# An antibody Fv against the helical face of a DUF982 protein

A surface that mixes opposite charges with exposed hydrophobic side chains poses a matching problem: a binder must cover the nonpolar patches while compensating the charged groups it shields from water. The target here, a DUF982 domain-containing protein from Pseudomonadota, presents such a surface, largely on helices. All structures and binding effects described are computed predictions, with no experimental measurement behind them.

Target sequence: MADRPFRNPLLAKLDETSHYTIRSAWEGLEYLLRYWRGVENTSYRLAVHLCRDAVDGWTPPERAREALRRALDAAGLSIPNP

Starting Fv: VH: QVQLQESGPGLVKPSETLSLTCTVSGGSIDLKFEYLGWIRQPPGKGLEWIGSIEFEERTYYNPSLKSRVTISVDTSKNQFSLKMNSMTAADTAVYYCARDELLFGFRSYSGFSDLFEYWGQGTLVTVSS VL: QSALTQPPSVSGAPGQRVAISCTGSSANIGGGLSVHWYQQLPRTAPKLLIYGNNKRPSGVPDRFSGSQSGTSASLVITGLQPEDEADYFCQSKDKSLRAYVFGTGTKVTVL

A model of the two together, with the target as the first chain:
């Protein structure tokens, strides 16, 4: 089965002019592990754990989304909805 | 190429503790990007997942074995280990270490982080008096 | 009492089609969790054969295919070859056990 998507994606900064549209916990993991530019603090580590748990089927995708949103916000990496 | 090699005793007495080590070569252990696991196979029988270790050394164990299993990592030696207490004859098996990589991008398909791509050759552990 | 049940053996002549079932439950395959398949040649470690229900790693021939429906999965080998004689295991996750589970294993014999 494919990765289960978030109900609503998250927009995260890649650089000054581009962003990553995070549609699932799997894409959240990719962003957190490959493109993260912030401090790897407690909110970051929680986001990684919950995204892994969601990919593994242990927790609902929306719980991972909320942890990811909080990590992005705390790092100044979130992009608000238009 | 990443390679895995199990090492440890081939013979364990009943009630004693099994201690196995898996040495990783061809790459460094990085729990951000991988799951490391132990799987066993009794002679002539099927595969049984024992447990895995992941990011920040968080462990997951087969519930039937959880009370007597510990998995750990030593990144300075590029190794991870299995300890299993209170061994019985029913624990006689080939023990495999295994590794799953989180592969991102166009060549890796999203949603799959729960498989084992790399396996050691296996080591037979016999439990007898 | 494996969470995933497979037939103990199947056989076929070279060139024939064989199918291996993997029967699970709503806690695993039926819960939308992926099925992976491993081939284990005699006296060797398992090798990933099919992942994500139906995808083949590089180097796996297209005569191997996988599918999933309901609480079950199937591995099909078409054009059976002598080198396909091996044990085959399905694997998934189980939410109720919070564990990775392997199927009971199927020995394929080429006649």
């Amino acid at each position: 089965m494919a990765d289960r998507p978030f109900r609503n994606p998250l927009l995260a900064k890649l650089d000054e002019t581009s962003h990553y549209t995070i549609r699932s916990a799997w894409e959240g993991l990719e962003y957190l592990l490959r493109y993260w530019r912030g401090v790897e603090n407690t909110s970051y580590r929680l986001a990684v754990h919950l995204c892994r748990d969601a990919v593994d089927g242990w927790t609902p995708p929306e719980r991972a989304r909320e942890a990811l949103r909080r990590a992005l916000d705390a790092a100044g990496l979130s992009i608000p909805n238009p | 190429q990443v390679q895995l090699q199990e090492s440890g005793p081939g013979l364990v007495k009943p009630s004693e503790t099994l201690s196995l080590t898996c040495t990783v070569s061809g790459g460094s252990i990085d729990l951000k990007f991988e799951y490391l696991g132990w799987i066993r196979q009794p002679p002539g029988k099927g595969l049984e997942w024992i447990g895995s270790i992941e990011f920040e050394e968080r462990t997951y164990y087969n519930p039937s074995l959880k009370s007597r299993v510990t998995i750990s990592v030593d990144t300075s030696k590029n190794q991870f280990s299995l300890k299993m207490n209170s061994m019985t004859a029913a624990d006689t098996a080939v023990y495999y270490c295994a590794r799953d990589e989180l592969l991102f991008g166009f060549r890796s398909y999203s949603g799959f982080s729960d498989l084992f791509e790399y396996w050691g050759q296996g080591t037979l552990v016999t439990v007898s008096s | 009492q494996s969470a995933l049940t497979q037939p103990p053996s199947v056989s076929g002549a070279p060139g024939q089609r064989v199918a291996i079932s993997c029967t699970g439950s709503s806690a695993n395959i039926g819960g939308g969790l992926s099925v992976h398949w491993y081939q284990q040649l005699p006296r060797t470690a398992p090798k990933l054969l099919i992942y994500g229900n139906n995808k083949r790693p590089s180097g796996v021939p297209d005569r191997f295919s996988g599918s999933q429906s309901g609480t079950s999965a199937s591995l099909v080998i078409t054009g059976l070859q002598p080198e396909d004689e091996a044990d085959y295991f399905c694997q998934s996750k189980d939410k109720s056990l919070r564990a990775y589970v392997f199927g009971t294993g199927t020995k394929v014999t080429v006649l």

Numbering runs sequentially along each chain and follows no antibody scheme. Each round is compared with the baseline, the best design up to that point.

## The edge around target Trp58 and the central charges

Round 1 tests light-chain Arg98Leu in CDR-L3, and predicted binding is weaker. Both side chains rest against target Trp58, and light-chain Lys95 loses a like-charge approach to target Arg4, so the contacts do not explain the decline. Leucine may be a poor fit for partly polar surroundings.

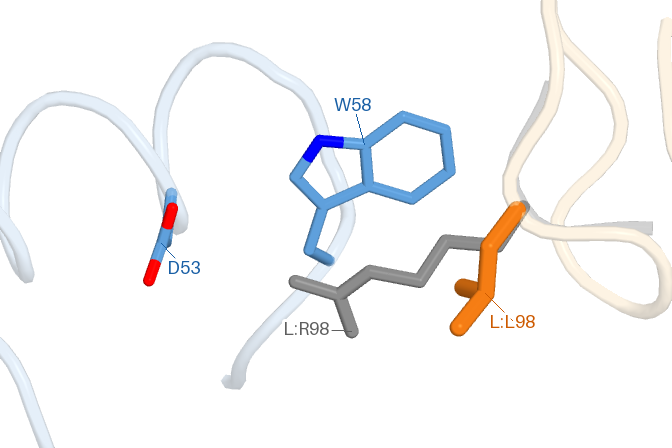
Light-chain Arg98Leu near target Asp53 and Trp58, with the old side chain gray, the new one orange and target residues blue. Throughout, dashed lines are the polar contacts of just the one model drawn; only those that persist from model to model count as bonds in the text.

In round 2, heavy-chain Arg58Tyr + Phe104Trp underperforms in silico. In the baseline, the CDR-H2 arginine lies against target His49 and forms a salt bridge with Asp53, while the CDR-H3 phenylalanine only grazes target Arg34. The variant cannot be placed reliably, and the effects of the two swaps are not separable here.

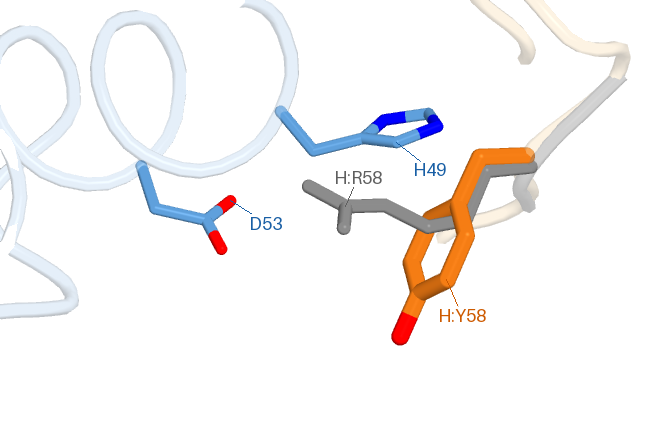
Heavy-chain Arg58Tyr near target His49 and Asp53, with the variant laid onto the earlier pose.

Round 3 introduces heavy-chain Tyr35Arg in CDR-H1, and predicted affinity rises. The tyrosine contacts target Arg52 and hydrogen-bonds to Asp56, whereas the arginine forms a salt bridge with Asp56. That pairing apparently outweighs the nearby positive charge of target Arg52 and several losses: the contacts of heavy-chain Glu34 and Phe55 with Arg52, and the hydrogen bond from heavy-chain Tyr60 to target Asp53. This variant becomes the baseline.

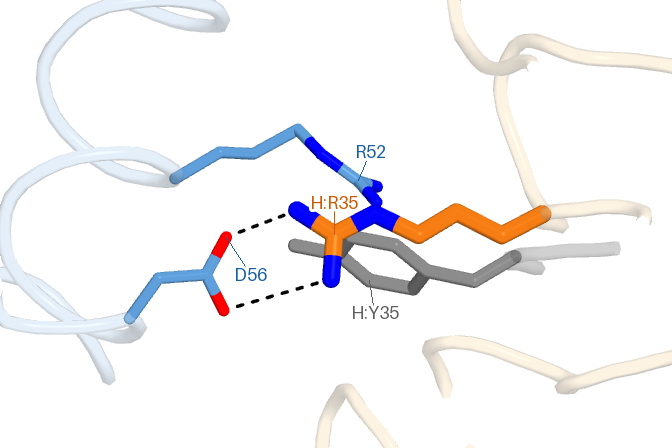
Heavy-chain Tyr35Arg beside target Arg52 and Asp56.

## CDR-H1 and CDR-H2 along the target helices

With heavy-chain Lys32Met in round 4, predicted binding is much weaker. This CDR-H1 lysine leans on target Leu33 and pairs with Glu40. Methionine offers a similarly long, flexible side chain without the charge, so the missing salt bridge is a plausible cause, although the variant's position is too uncertain to confirm it.

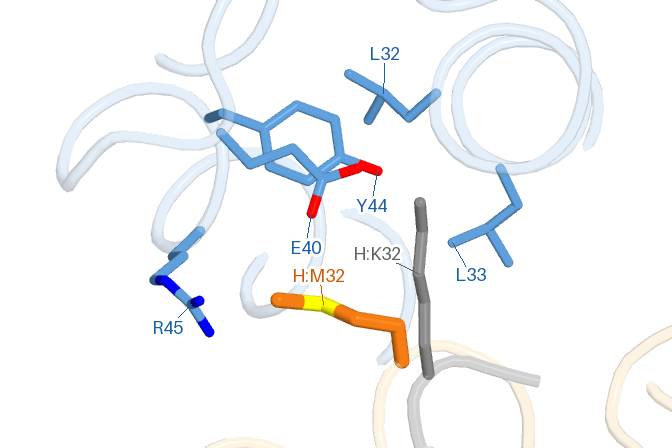
Heavy-chain Lys32Met among target Leu32, Leu33, Glu40, Tyr44 and Arg45.

Round 5 combines heavy-chain Glu56Gln + Phe106Val, which is predicted to impair binding. In CDR-H2, glutamine still touches target Arg45 but lacks the glutamate's salt bridge to it and hydrogen bond to His49. Neighbouring heavy-chain Phe55 trades those two target residues for Tyr44, while heavy-chain Phe33 gains contact with target Arg34 and heavy-chain Arg58 bonds to the His49 backbone. Heavy-chain position 106, in CDR-H3, has no persistent contact with either side chain.

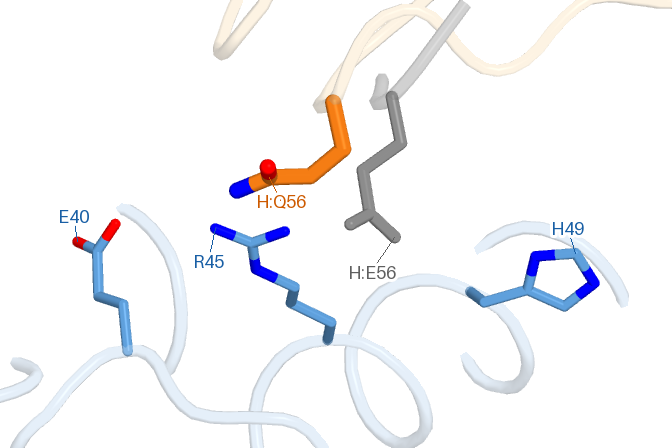
Heavy-chain Glu56Gln near target Glu40, Arg45 and His49.

Predicted affinity falls in round 6, with heavy-chain Arg58Ser + light-chain Ser34Ile. The short serine forfeits the salt bridge to target Asp53 and only brushes His49. In CDR-L1, isoleucine reaches target Ala2, where the original serine has no regular partner. The new nonpolar contact may be too little to offset the lost ion pair.

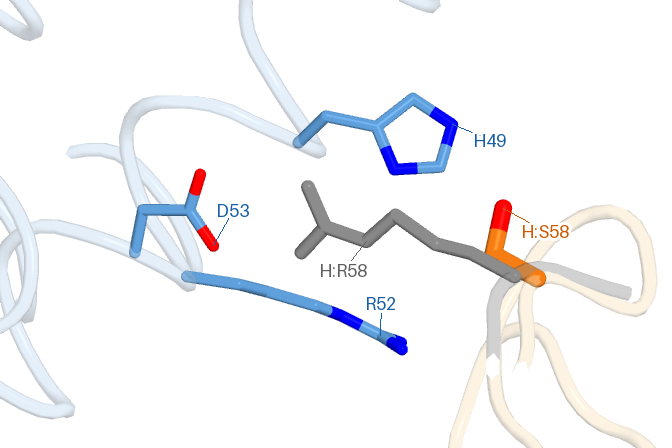
Heavy-chain Arg58Ser near target His49, Arg52 and Asp53.

Round 7, heavy-chain Phe55Leu + light-chain Asn53Ile, underperforms badly in silico. The CDR-H2 phenylalanine ring lies across target Arg45, Val48 and His49, whereas the CDR-L2 asparagine makes no lasting contact. No dependable complex emerges. Leucine may cover the helix less well than a flat ring, but the light-chain swap could also contribute.

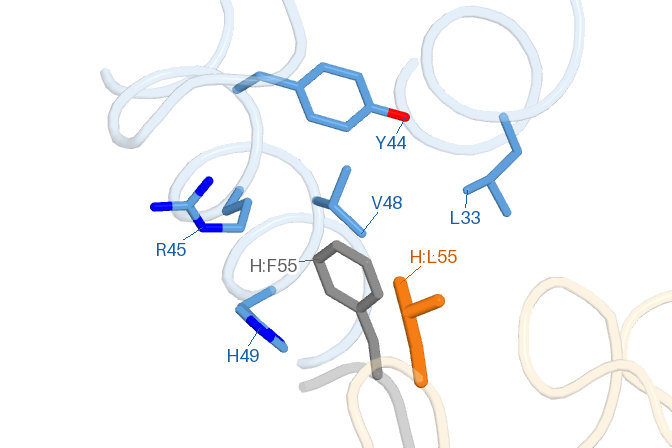
Heavy-chain Phe55Leu among target Leu33, Tyr44, Arg45, Val48 and His49.

Round 8 takes heavy-chain Arg58Tyr alone, and predicted binding is weaker. The Fv adopts a different pose, with the tyrosine against target Arg63 and the arginine's contacts with His49 and Asp53 gone. This suggests that the salt bridge helps to set the antibody's orientation.

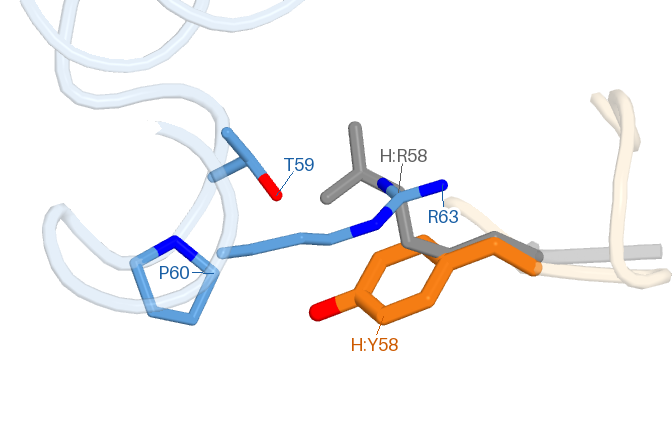
Heavy-chain Arg58Tyr near target Thr59, Pro60 and Arg63, with the old binder laid onto the new pose.

## CDR-H3 and CDR-L3 at the margins

Heavy-chain Phe106Tyr, in round 9, leaves predicted binding essentially unchanged. Neither ring consistently meets the target, so the added hydroxyl presumably has nothing to engage. The swap is not retained.

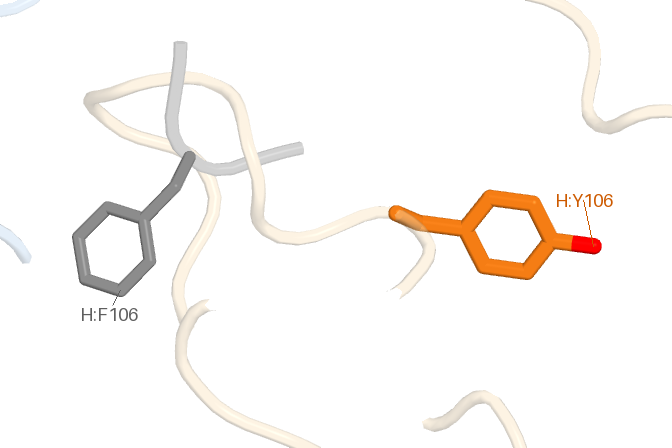
Heavy-chain Phe106Tyr, with the old binder laid onto the new pose and no target residue close enough to draw.

In round 10, light-chain Arg98Gln performs about as well as the baseline in silico. Glutamine keeps only a glancing contact with target Trp58, so neither the arginine's charge nor its closer packing seems essential. Together with round 1, on an earlier baseline, this hints that a polar side chain suits the position better than leucine. The arginine stays.

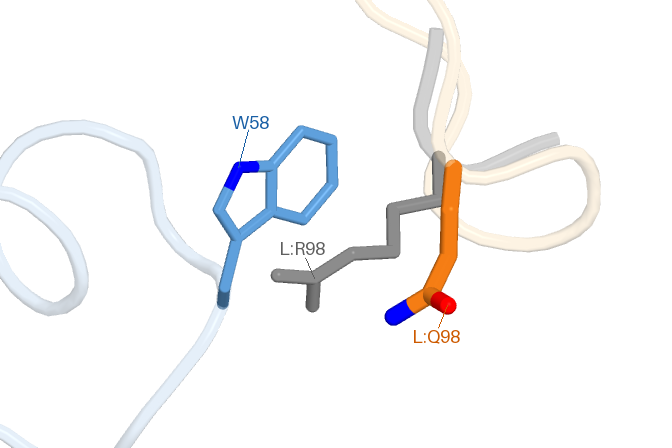
Light-chain Arg98Gln beside target Trp58.

## The CDR-H2 contact strip

Round 11 tries heavy-chain Arg58Leu, and predicted affinity falls steeply. Leucine cannot replace the arginine's salt bridge to target Asp53, and the model finds no reliable binding position. Tyrosine, serine and leucine differ widely in shape but all lack a positive charge, which points to that charge as the likely requirement.

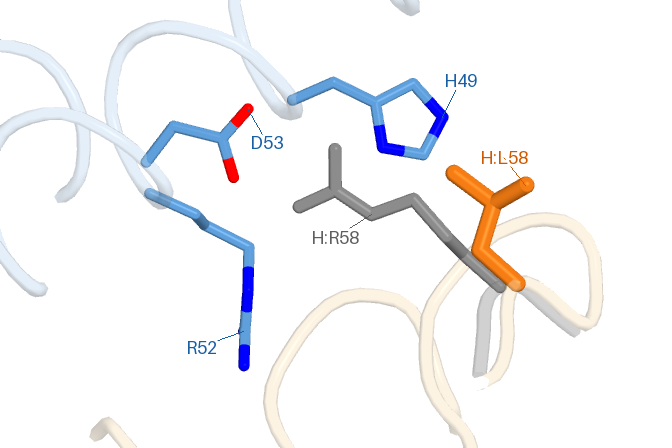
Heavy-chain Arg58Leu near target His49, Arg52 and Asp53, with the variant laid onto the earlier pose.

On its own in round 12, heavy-chain Glu56Gln is predicted to impair binding. The salt bridge to target Arg45 and the hydrogen bond to His49 again disappear, though contact with Arg45 persists and heavy-chain Phe55 gains target Tyr44. Because glutamine nearly matches glutamate in shape, the charge is probably what matters. This swap could account for the round 5 result by itself.

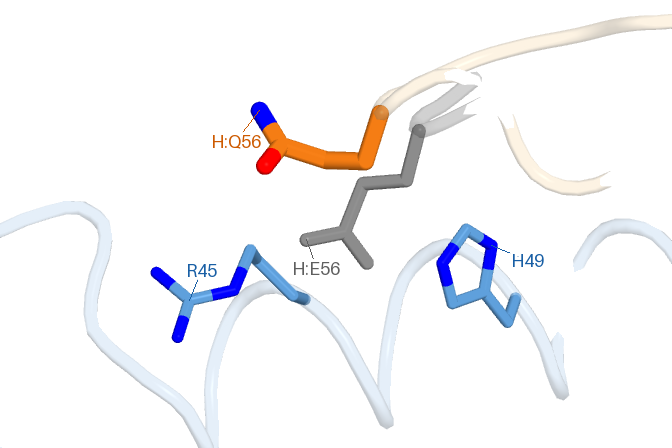
Heavy-chain Glu56Gln beside target Arg45 and His49.

Round 13 makes the swap heavy-chain Phe55Thr, and predicted binding is far weaker. The ring that covers target Arg45, Val48 and His49 gives way to a small, branched, polar side chain, and the complex is no longer well defined. Threonine probably cannot span the same surface.

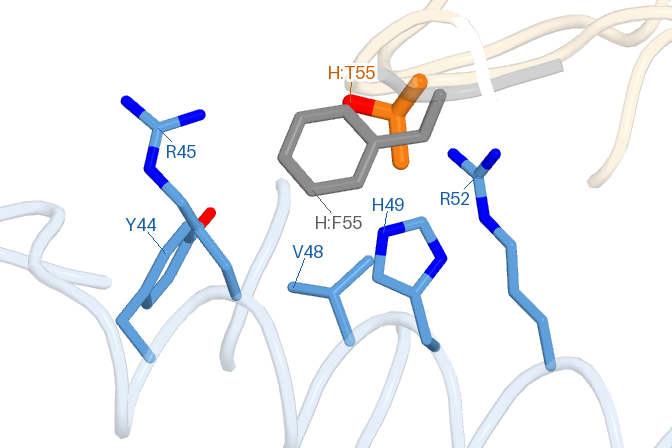
Heavy-chain Phe55Thr near target Tyr44, Arg45, Val48, His49 and Arg52.

In round 14, heavy-chain Arg35Tyr + Glu54Asp is predicted to impair binding severely. The first swap reverses round 3 and removes the salt bridge to target Asp56. The second shortens a CDR-H2 side chain that pairs with target Arg52 while lying close to Asp53 and Asp56. Aspartate may not reach its partner, but with both swaps present and the pose uncertain, its share of the loss is unknown.

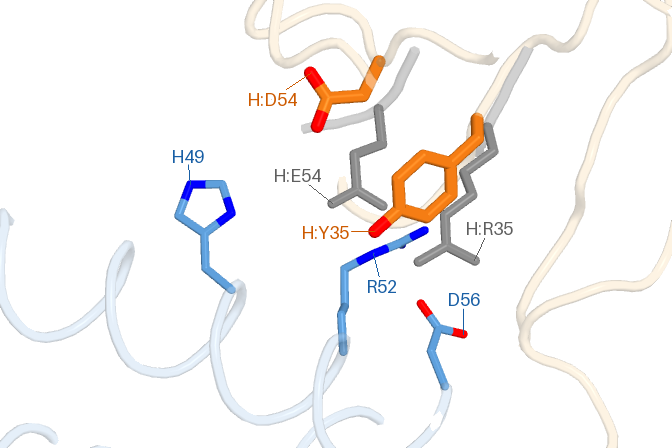
Heavy-chain Arg35Tyr + Glu54Asp near target His49, Arg52 and Asp56, with the variant laid onto the earlier pose.

## CDR-L1, CDR-H3 and the flanks of the site

With light-chain Gly32Leu in round 15, predicted affinity drops sharply. This CDR-L1 glycine only skims target Met1, and the variant has no trustworthy placement, so the contacts say little about the cause. Leucine might crowd the target's N-terminus or disfavor a loop conformation accessible to glycine.

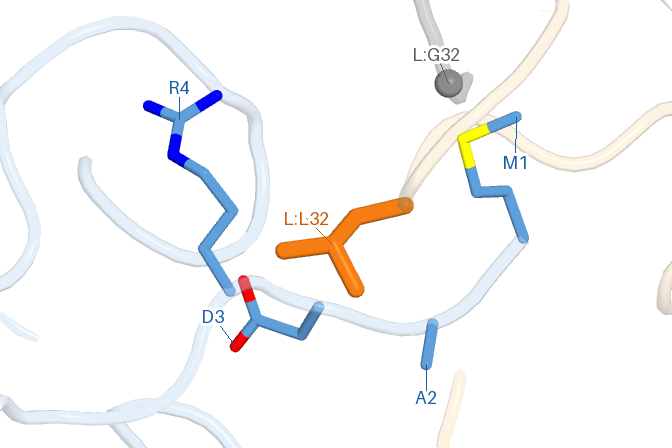
Light-chain Gly32Leu near target Met1, Ala2, Asp3 and Arg4, with the variant laid onto the earlier pose.

Round 16 places heavy-chain Leu103Arg in CDR-H3, and predicted binding is much stronger. The leucine sits against target Leu33 and Arg34, while the arginine makes only faint contact with Trp26. Its neighbour, heavy-chain Phe104, now packs against target Trp26, Leu29 and Glu30. The benefit therefore seems indirect: arginine, which is readily solvated, may let the loop rearrange and present the ring to this largely hydrophobic patch. The swap enters the baseline.

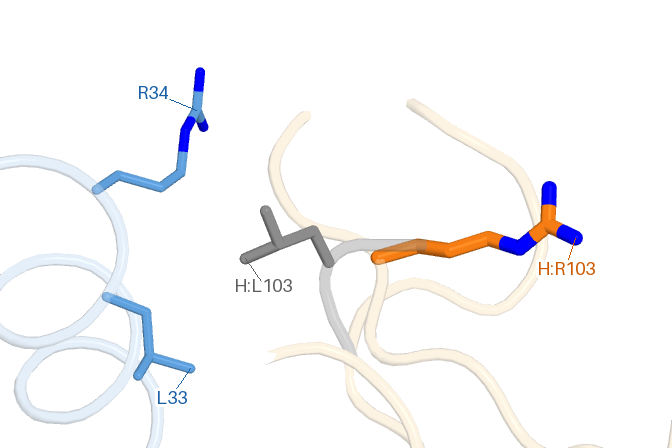
Heavy-chain Leu103Arg near target Leu33 and Arg34.

In round 17, heavy-chain Tyr60Phe + light-chain Leu33Gln outperforms the baseline in silico. The CDR-H2 tyrosine, which in this baseline again hydrogen-bonds to target Asp53, becomes a phenylalanine with no sustained contact. In CDR-L1, a leucine that hardly reaches target Asp56 becomes a glutamine hydrogen-bonded to its backbone. Heavy-chain Arg35 also gains packing against target Arg52. The new hydrogen bond is a plausible contributor, but neither swap is tested alone, and both are carried forward.

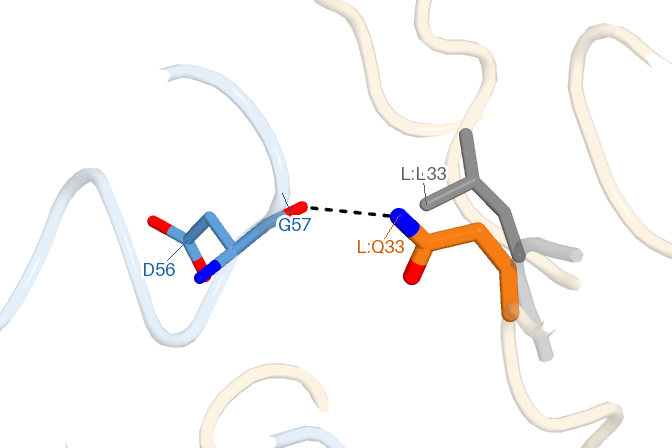
Light-chain Leu33Gln beside target Asp56 and Gly57.

## The helix face around target Val48

Heavy-chain Phe55Asp, in round 18, makes predicted binding far weaker. Aspartate hydrogen-bonds to target His49 but gives up the ring's packing across Arg45, Val48 and His49. Heavy-chain Arg35 and Leu102 lose their packing against target Arg52, while heavy-chain Phe33 picks up target Arg34. Taken with the leucine and threonine variants, this suggests that broad aromatic coverage matters more here than a polar bond, even beside basic residues.

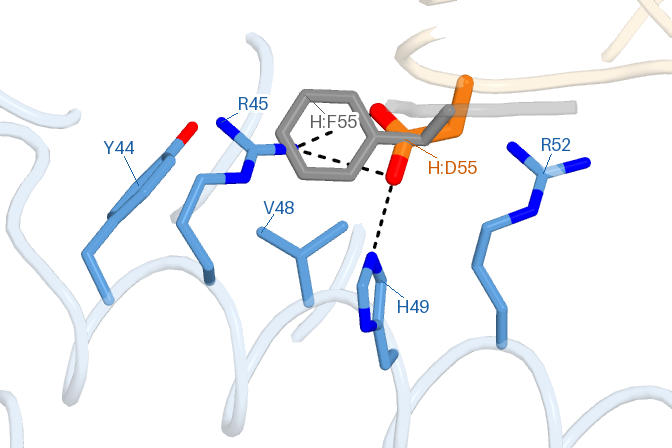
Heavy-chain Phe55Asp near target Tyr44, Arg45, Val48, His49 and Arg52.

## The resulting interface

The best design is the round 17 baseline, carrying heavy-chain Tyr35Arg + Tyr60Phe + Leu103Arg and light-chain Leu33Gln. Its predicted binding is far stronger than that of the starting Fv, and its interface is modelled with confidence.

Final Fv: VH: QVQLQESGPGLVKPSETLSLTCTVSGGSIDLKFERLGWIRQPPGKGLEWIGSIEFEERTFYNPSLKSRVTISVDTSKNQFSLKMNSMTAADTAVYYCARDELRFGFRSYSGFSDLFEYWGQGTLVTVSS VL: QSALTQPPSVSGAPGQRVAISCTGSSANIGGGQSVHWYQQLPRTAPKLLIYGNNKRPSGVPDRFSGSQSGTSASLVITGLQPEDEADYFCQSKDKSLRAYVFGTGTKVTVL

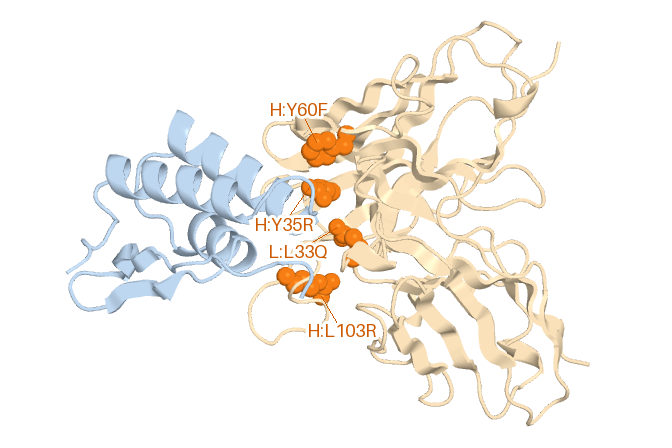
The whole final complex, with the target pale blue, the binder pale orange and side chains that differ from the start as orange spheres.

The predictions favor aromatic rings on two patches: heavy-chain Phe55 over target Arg45, Val48 and His49, and heavy-chain Phe104 over target Trp26, Leu29, Glu30, Leu33 and Arg34. The latter ring fares best with arginine rather than leucine preceding it.

Around these rings, they favor complementary charges. Heavy-chain Lys32, Arg35 and Arg58 supply positive partners for target Glu40, Asp56 and Asp53, respectively, and heavy-chain Glu56 supplies a negative one for target Arg45. Heavy-chain Glu54 with target Arg52, light-chain Lys93 with target Asp56, and light-chain Gln33 with that residue's backbone extend the polar network, although their individual contributions are not isolated. Light-chain position 98 accepts arginine or glutamine, and heavy-chain position 106 accepts phenylalanine or tyrosine.

The changes to avoid, by these predictions, are neutralizing heavy-chain positions 32, 56 or 58, replacing heavy-chain Phe55 with a smaller nonaromatic side chain, and putting leucine at light-chain position 32 or 98.